The target was gliding motility lipoprotein GldH from a Saprospiraceae bacterium.

Target sequence: MRGIPSALLYLLPLTILSSCLADHFYAETAEIVDQSWQYVDTLEYSFDIQDTTTRYDIGLTIKHSDEYAFQNLYVKIFTVFPDGKNLAQTLPIDFADHTGKWYGVCSGDICTLEVILQENAIFNQMGMHHFKIAQFMRVDPVIGIESIGLFLDQKD

Starting minibinder sequence: DDAEEFLDKFHDAMDEADGESADELLERLEKLFDEFEEKGKLTEEVVELAKKFYGMLKSLGADEPPSLARKLAEN

Here is the predicted structure of the unmutated complex.
């Protein structure tokens, strides 16, 4: 069997290049059932750190309805460190400019927004870290968030 | 109304509490609940909000003894 078609060989290298361009150290997405996010519905992510000198960019990928009723989303982010200590931070995330134009890229009725939370972060403890995210809007549930992904991109 | 006041005060307390643990945030919720109880402001709506915030903080990792859980169940 000689004769892999030239088109098939051409497609294989293209597929490899696409995978390399989307390389994350960690990426996991939490889906929000029926786009109905309650205060008690915390999103959970966990990742293992084995090198306390590596730098990461930490970000979120948010998918929301184009009918989302607000121009922002407030979240409470809990970080649980390997030693069991935790801390909480409030983070406002802008979805739209002052005229209501979405910052994210919309396709159909869903907009995808990428937000960098921190650049060049160093984790100073080895082991499992947990991120937990709760909605912190002044309404419960908040309607129109489809999913939130957490990603860590390793820096050189 | 009392529910709006509770909501506003809880959000303000949480905004002032950046860098605190889930247990410390739960203590703040309990203090706010006790303040409203002392002032006779524990309406059904306030208790419902307190239960929602208690649930949120527990799911985020708070491990405090269940004294607030008992107070909420009694109301």
């Amino acid at each position: 069997m000689r004769g892999i078609p030239s088109a098939l060989l051409y497609l294989l290298p293209l597929t490899i290049l696409s995978s390399c361009l989307a390389d994350h150290f960690y990426a996991e997405t939490a889906e929000i059932v029926d786009q109905s996010w309650q205060y008690v519905d915390t999103l959970e992510y966990s990742f293992d750190i084995q090198d306390t000198t590596t730098r990461y960019d930490i970000g979120l990928t948010i998918k929301h309805s184009d009918e989302y009723a607000f121009q922002n989303l407030y979240v409470k982010i809990f970080t649980v460190f390997p030693d069991g200590k935790n801390l909480a931070q409030t983070l406002p995330i802008d979805f739209a400019d002052h005229t209501g134009k979405w910052y994210g890229v919309c396709s159909g009725d869903i907009c995808t927004l990428e937000v960098i939370l921190q650049e060049n972060a160093i984790f100073n403890q080895m082991g499992m870290h947990h991120f937990k995210i709760a909605q912190f809007m002044r309404v419960d549930p908040v309607i129109g968030i489809e999913s939130i992904g957490l990603f860590l991109d390793q820096k050189d | 109304d009392d529910a709006e006041e509770f909501l506003d005060k809880f959000h303000d307390a949480m905004d002032e509490a950046d860098g605190e643990s889930a247990d410390e945030l739960l203590e703040r919720l309990e203090k706010l609940f006790d303040e409203f109880e002392e002032k006779g402001k524990l309406t059904e709506e306030v208790v419902e909000l307190a239960k929602k915030f208690y649930g949120m903080l527990k799911s985020l990792g708070a491990d405090e003894p269940p004294s607030l859980a008992r107070k909420l169940a009694e109301n």

All structures and binding outcomes described here were predicted by computer, not measured.

The H11F/S59G variant of the binder gained predicted affinity and became the parent. In helix 1, H11 had hydrogen-bonded to the backbone of target F136 and M137. Phenylalanine gave up those bonds but packed against target Y39, F136, M137 and R138, suggesting that this patch suited a nonpolar ring. Position 59 in helix 3 only grazed the target before and after. The effects of the two mutations were not separated.

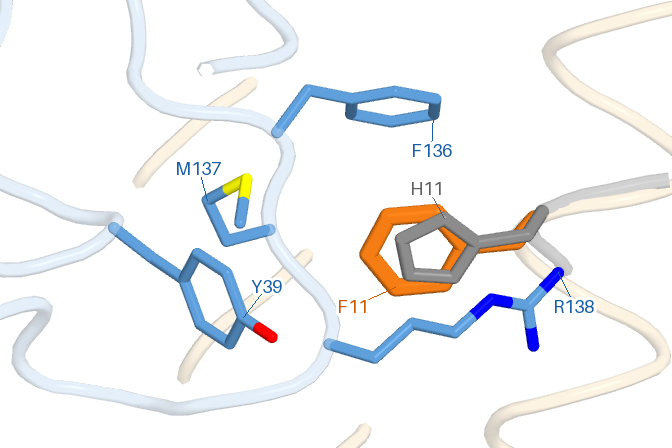
H11F beside target Y39, F136, M137 and R138, with the old side chain in gray, the new one in orange and target residues in blue. Only one of the repeated predictions is pictured each time, with dashes for its possible hydrogen bonds; the discussion ignores those that don't recur across predictions.

Introducing F11V and M56L led to a steep decline in predicted binding, and the parent was kept. The smaller V11 still met target F136 and R138 but no longer reached Y39 or M137. In helix 3, L56 retained target A134 and exchanged Y39 for F136. Binder K52 also left target Y39, so poorer coverage of that tyrosine may have contributed, although binder L7 now touched it.

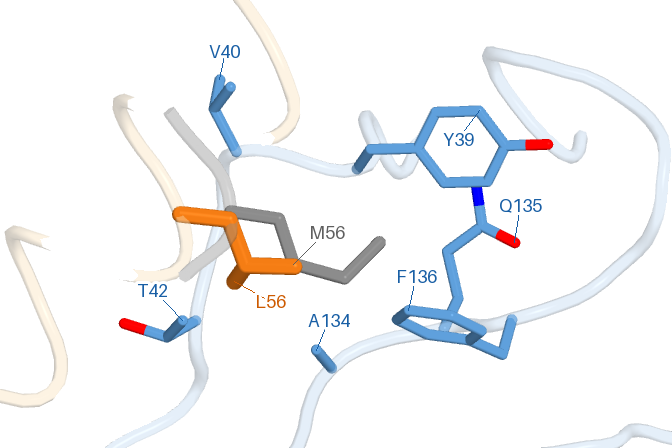
M56L with target Y39, A134, F136 and their neighbors.

Binding was modelled for L25M with G59A, which weakened it; neither was retained. In helix 2, M25 added target K76 and A88 to the leucine's contact with F78. A59 settled against target T42, which glycine had only brushed. These added contacts did not explain the decline.

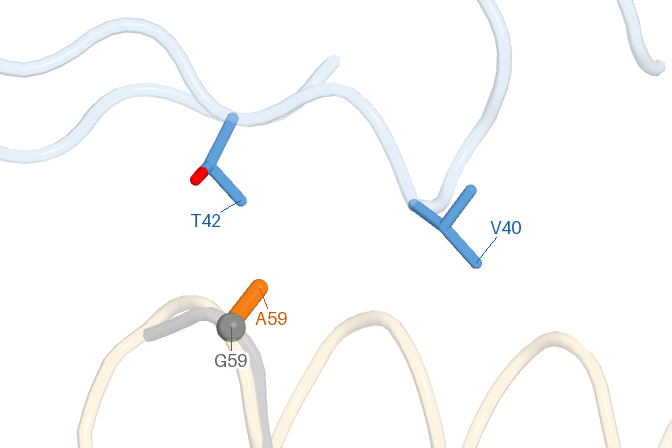
G59A next to target V40 and T42.

The L25R/F53V variant lost predicted affinity and was set aside. L25 had rested on target F78, whereas arginine scarcely reached it, and V53 in helix 3 kept the contact with target Y39. In the binder's loop, D18 and G19 lost their hydrogen bonds to the backbone of target T90 and A88. A charge at a nonpolar contact may have disturbed this loop, though the smaller side chain at 53 could also have mattered.

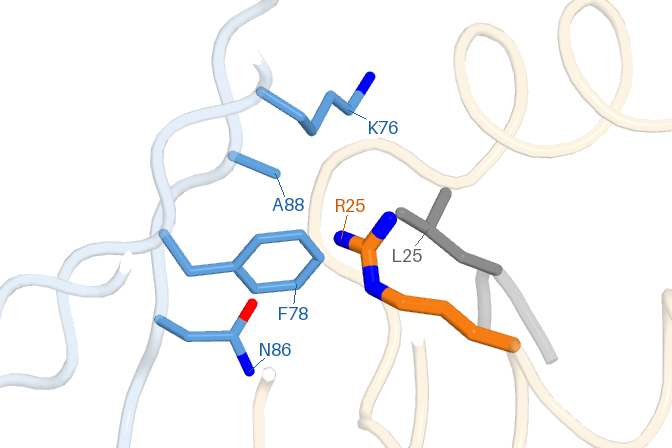
L25R with target K76, F78, N86 and A88.

F33Y and L60A together brought an improvement in predicted binding and were carried forward. In helix 3, L60 had contacted target T42, F78, K132 and A134, of which alanine kept only F78. However, binder L57 now reached target F78, and the backbone of binder G59 hydrogen-bonded to target K132. The smaller residue may have let the helix sit more favorably. Position 33 in helix 2 had no lasting target contact with either side chain, but an indirect effect remained possible.

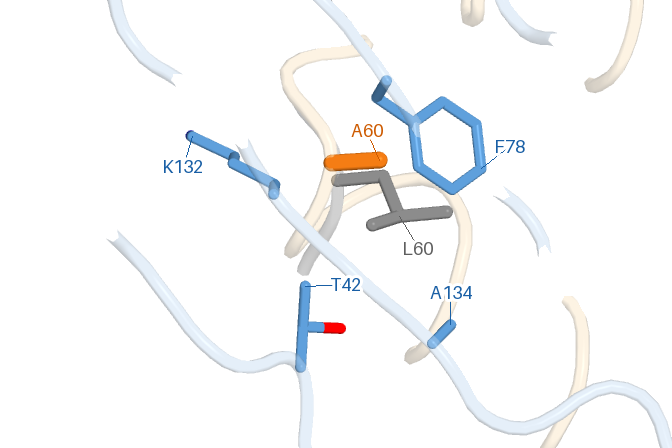
L60A among target T42, F78, K132 and A134.

Binding was computed for D2P with L7I, which neither helped nor hurt, so the parent stood. Both lay in helix 1, where position 2 did not engage the target as either residue. Isoleucine loosened the contact that L7 had made with target R138. Elsewhere, binder M56 gained target F136, while binder D18 lost its salt bridge to target K76.

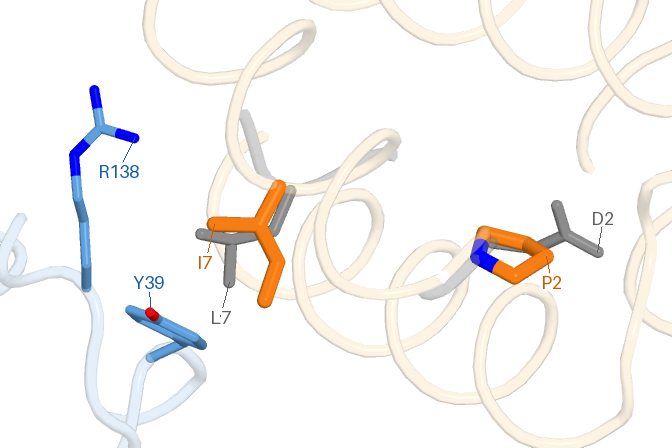
L7I and D2P, shown with target Y39 and R138.

The L25F/K52L variant lost much of its predicted affinity and was dropped. In helix 3, K52 had both lain against target Y39 and formed a salt bridge with target D140. Leucine contacted target Y39 and V40 but could not pair with the acid, a plausible cost. F25 pressed on target K76 and A88, which the parent's leucine only skimmed, so its bulk may also have played a part.

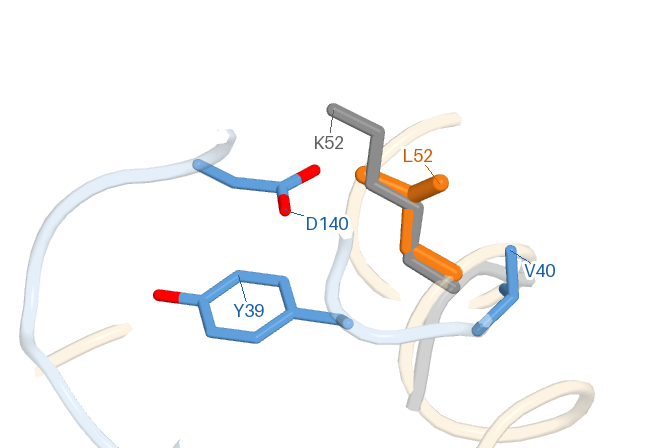
K52L near target Y39, V40 and D140.

With D18N and M56Q, the outcome was a large decline in predicted binding, and the parent was unchanged. Neutral N18 preserved the loop's contacts with target Q89 and T90 but lost the salt bridge to K76. Q56 hydrogen-bonded to the backbone of target Y39 instead of packing against that residue, and lay on target F78 and A134. Because the same salt bridge had vanished without net penalty in D2P/L7I, a polar amide in a largely nonpolar site seemed the likelier cause.

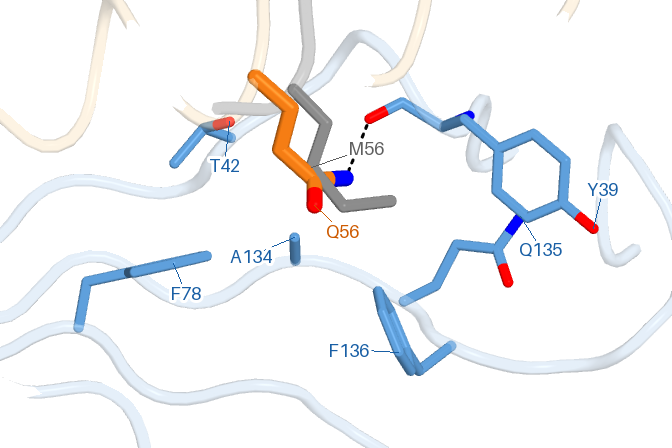
M56Q with target residues including Y39, F78, A134 and F136.

Evaluation of L7I with L57I showed essentially no effect on predicted binding, and the pair was not adopted. I7 stayed against target R138, as leucine had, while I57 in helix 3 drew back from target F78. Binder A22 also lost that contact, and binder D18 lost its salt bridge. These losses were either minor or offset, perhaps by binder M56 reaching target F136.

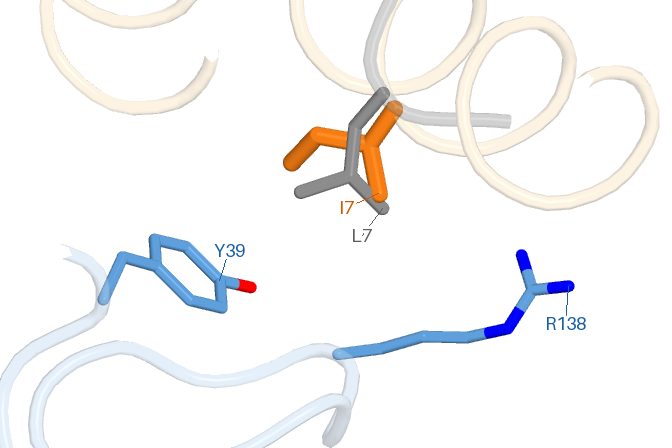
L7I alongside target Y39 and R138.

The L25M/L57I variant gained predicted affinity and became the parent. M25 packed against target K76 and F78, where leucine had made only glancing contact, and I57 maintained the contact with F78. Binder M56 extended to target F78 and F136. Since L57I had been neutral alongside L7I, flexible M25 may have supplied the gain. Its earlier decline with G59A, in a parent still carrying L60, suggested that any benefit depended on the accompanying residues.

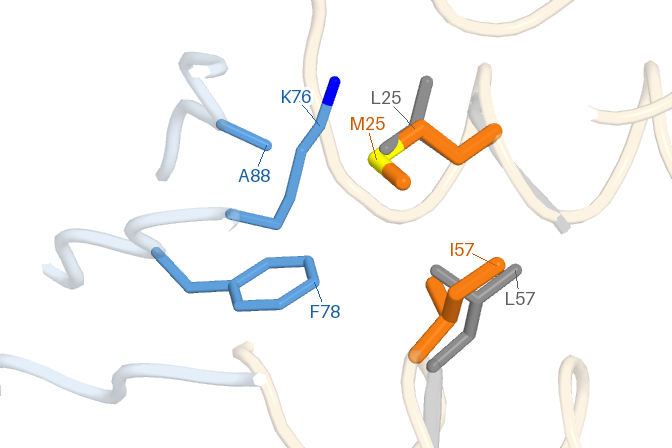
L25M and L57I with target K76, F78 and A88.

The mutations M56Q and A60I produced a sharp fall in predicted binding and were discarded. M56 had spanned target Y39, F78, A134 and F136; glutamine packed only against A134 and again bonded to the Y39 backbone. I60 reached beyond target F78 to N86 and K132, while binder F10 and S21 lost their contacts with target F136 and N86. Both polarity at 56 and renewed bulk at 60 were plausible causes.

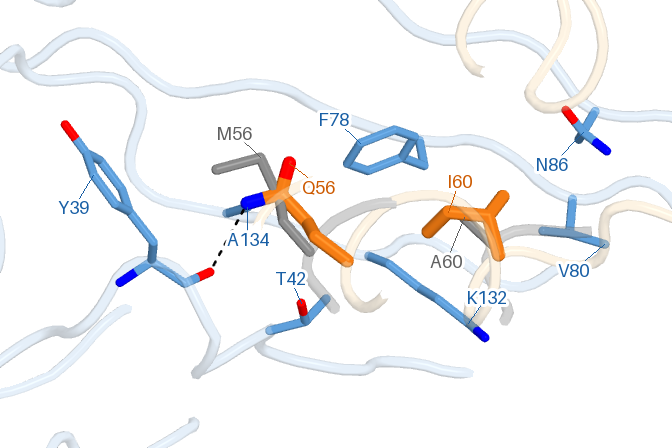
M56Q and A60I with target residues including Y39, F78, N86, K132 and A134.

Binding was modelled for L7I with R70K, which left it about the same, and the parent was retained. Isoleucine made lighter contact with target R138 than leucine had. Position 70 in helix 4 kept its positive charge and formed no persistent target contact in either form.

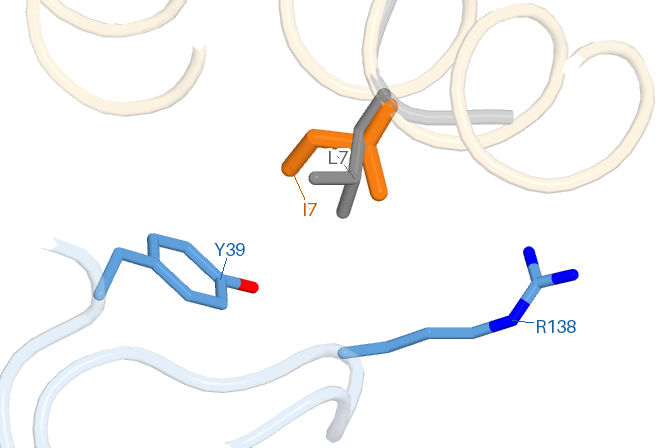
L7I in relation to target Y39 and R138.

The D2P/R70K variant kept its predicted affinity and did not replace the parent. Neither position engaged the target steadily before or after mutation, and the other contacts were unaltered, consistent with both sites lying outside the interface.

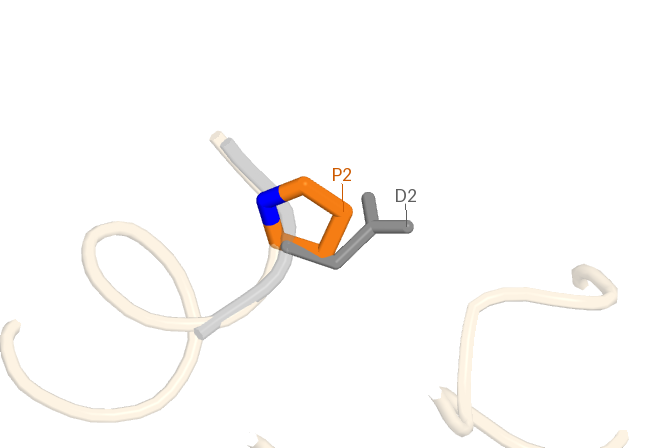
D2P, with no target residue close enough to be drawn.

S21F and M56T together resulted in a large drop in predicted binding, and neither was kept. The short, polar T56 bonded to the backbone of target Y39 but lost all of the methionine's packing, and binder F11 also came away from Y39. In the loop, F21 contacted target K85 and L87 in place of the serine's partner, N86. An underfilled site at 56 was a likely explanation, although the loop also rearranged.

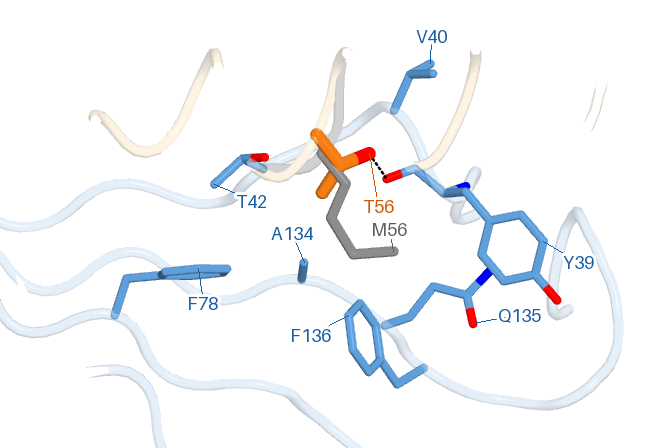
M56T with target Y39, F78, A134, F136 and nearby residues.

Binding was computed for L7M with G61A, which helped it, making this variant the parent. M7 lay against target R138, as leucine had. In the loop after helix 3, A61 lost the hydrogen bond from the glycine backbone to target N86, but binder D23 and the backbone of binder A60 each gained one to that residue. This reorganization may have been favorable, though neither mutation was tested alone.

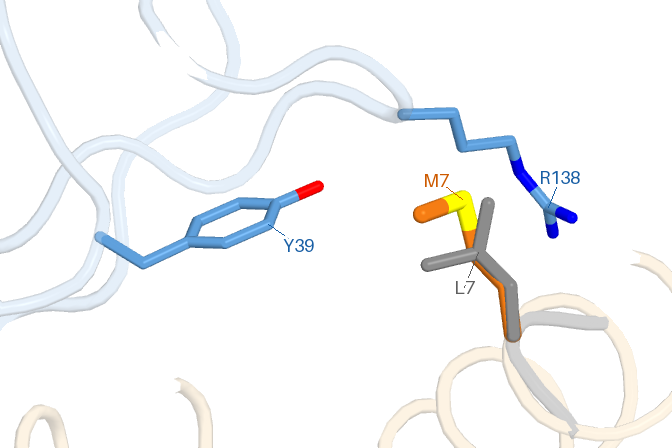
L7M beside target Y39 and R138.

The S21Y/M56F variant suffered a large loss of predicted affinity and was not adopted. F56 retained the methionine's contacts with target Y39, A134 and F136 and added K76 and F78, while position 21 shifted from target N86 to K85. Binder F10 lost target F136, and binder D23 lost its bond to target N86. The rigid rings may have displaced neighboring interactions despite making contacts of their own.

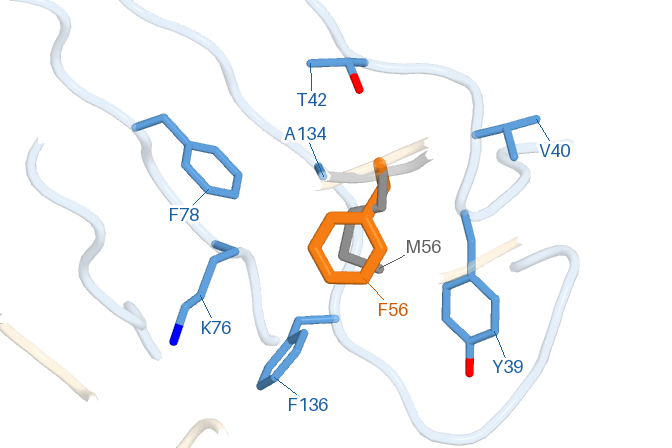
M56F with target residues including Y39, K76, F78, A134 and F136.

The best design overall carried L7M, H11F, L25M, F33Y, L57I, S59G, L60A and G61A. It was predicted to bind far better than the starting design, and its interface was modelled with confidence.

Final sequence: DDAEEFMDKFFDAMDEADGESADEMLERLEKLYDEFEEKGKLTEEVVELAKKFYGMIKGAAADEPPSLARKLAEN

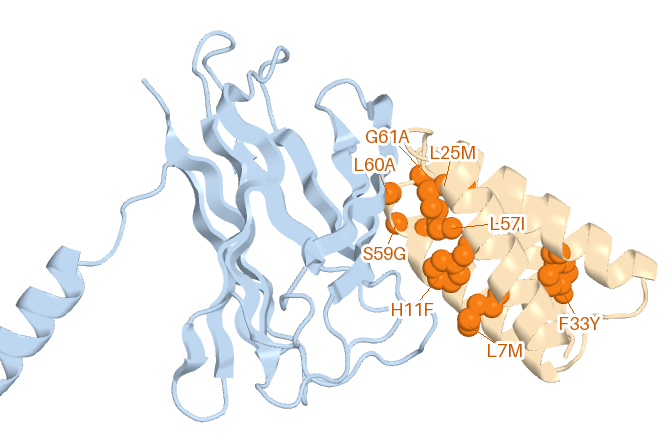
The final complex, with the target in pale blue, the binder in pale orange and side chains that differ from the start as orange spheres.

Overall, the predictions favored nonpolar coverage of three target aromatics. Target Y39 and F136 were covered by binder F10, F11, M14, F53 and M56, and target F78 by binder A22, M25, I57 and A60. The preferred combination placed an aromatic ring at 11, flexible methionines at 25 and 56, and small residues at 59 and 60. Every variant that replaced M56, whether with a branched, polar or aromatic side chain, fared far worse, although each carried a second mutation.

Polar contacts bordered this surface. Binder D8, D18 and K52 paired with target R138, K76 and D140, respectively, the binder's loop at 18–20 hydrogen-bonded to the backbone of target A88 and T90, and binder A22, D23 and A60 bonded to target N86. Binder position 7 accepted several nonpolar side chains, and positions 2 and 70 tolerated the changes tried. On the evidence of paired mutations, the predictions favored keeping M56 and the charge at 52, and avoiding valine at 11 or 53, arginine or phenylalanine at 25, aromatic rings at 21 and bulk at 60.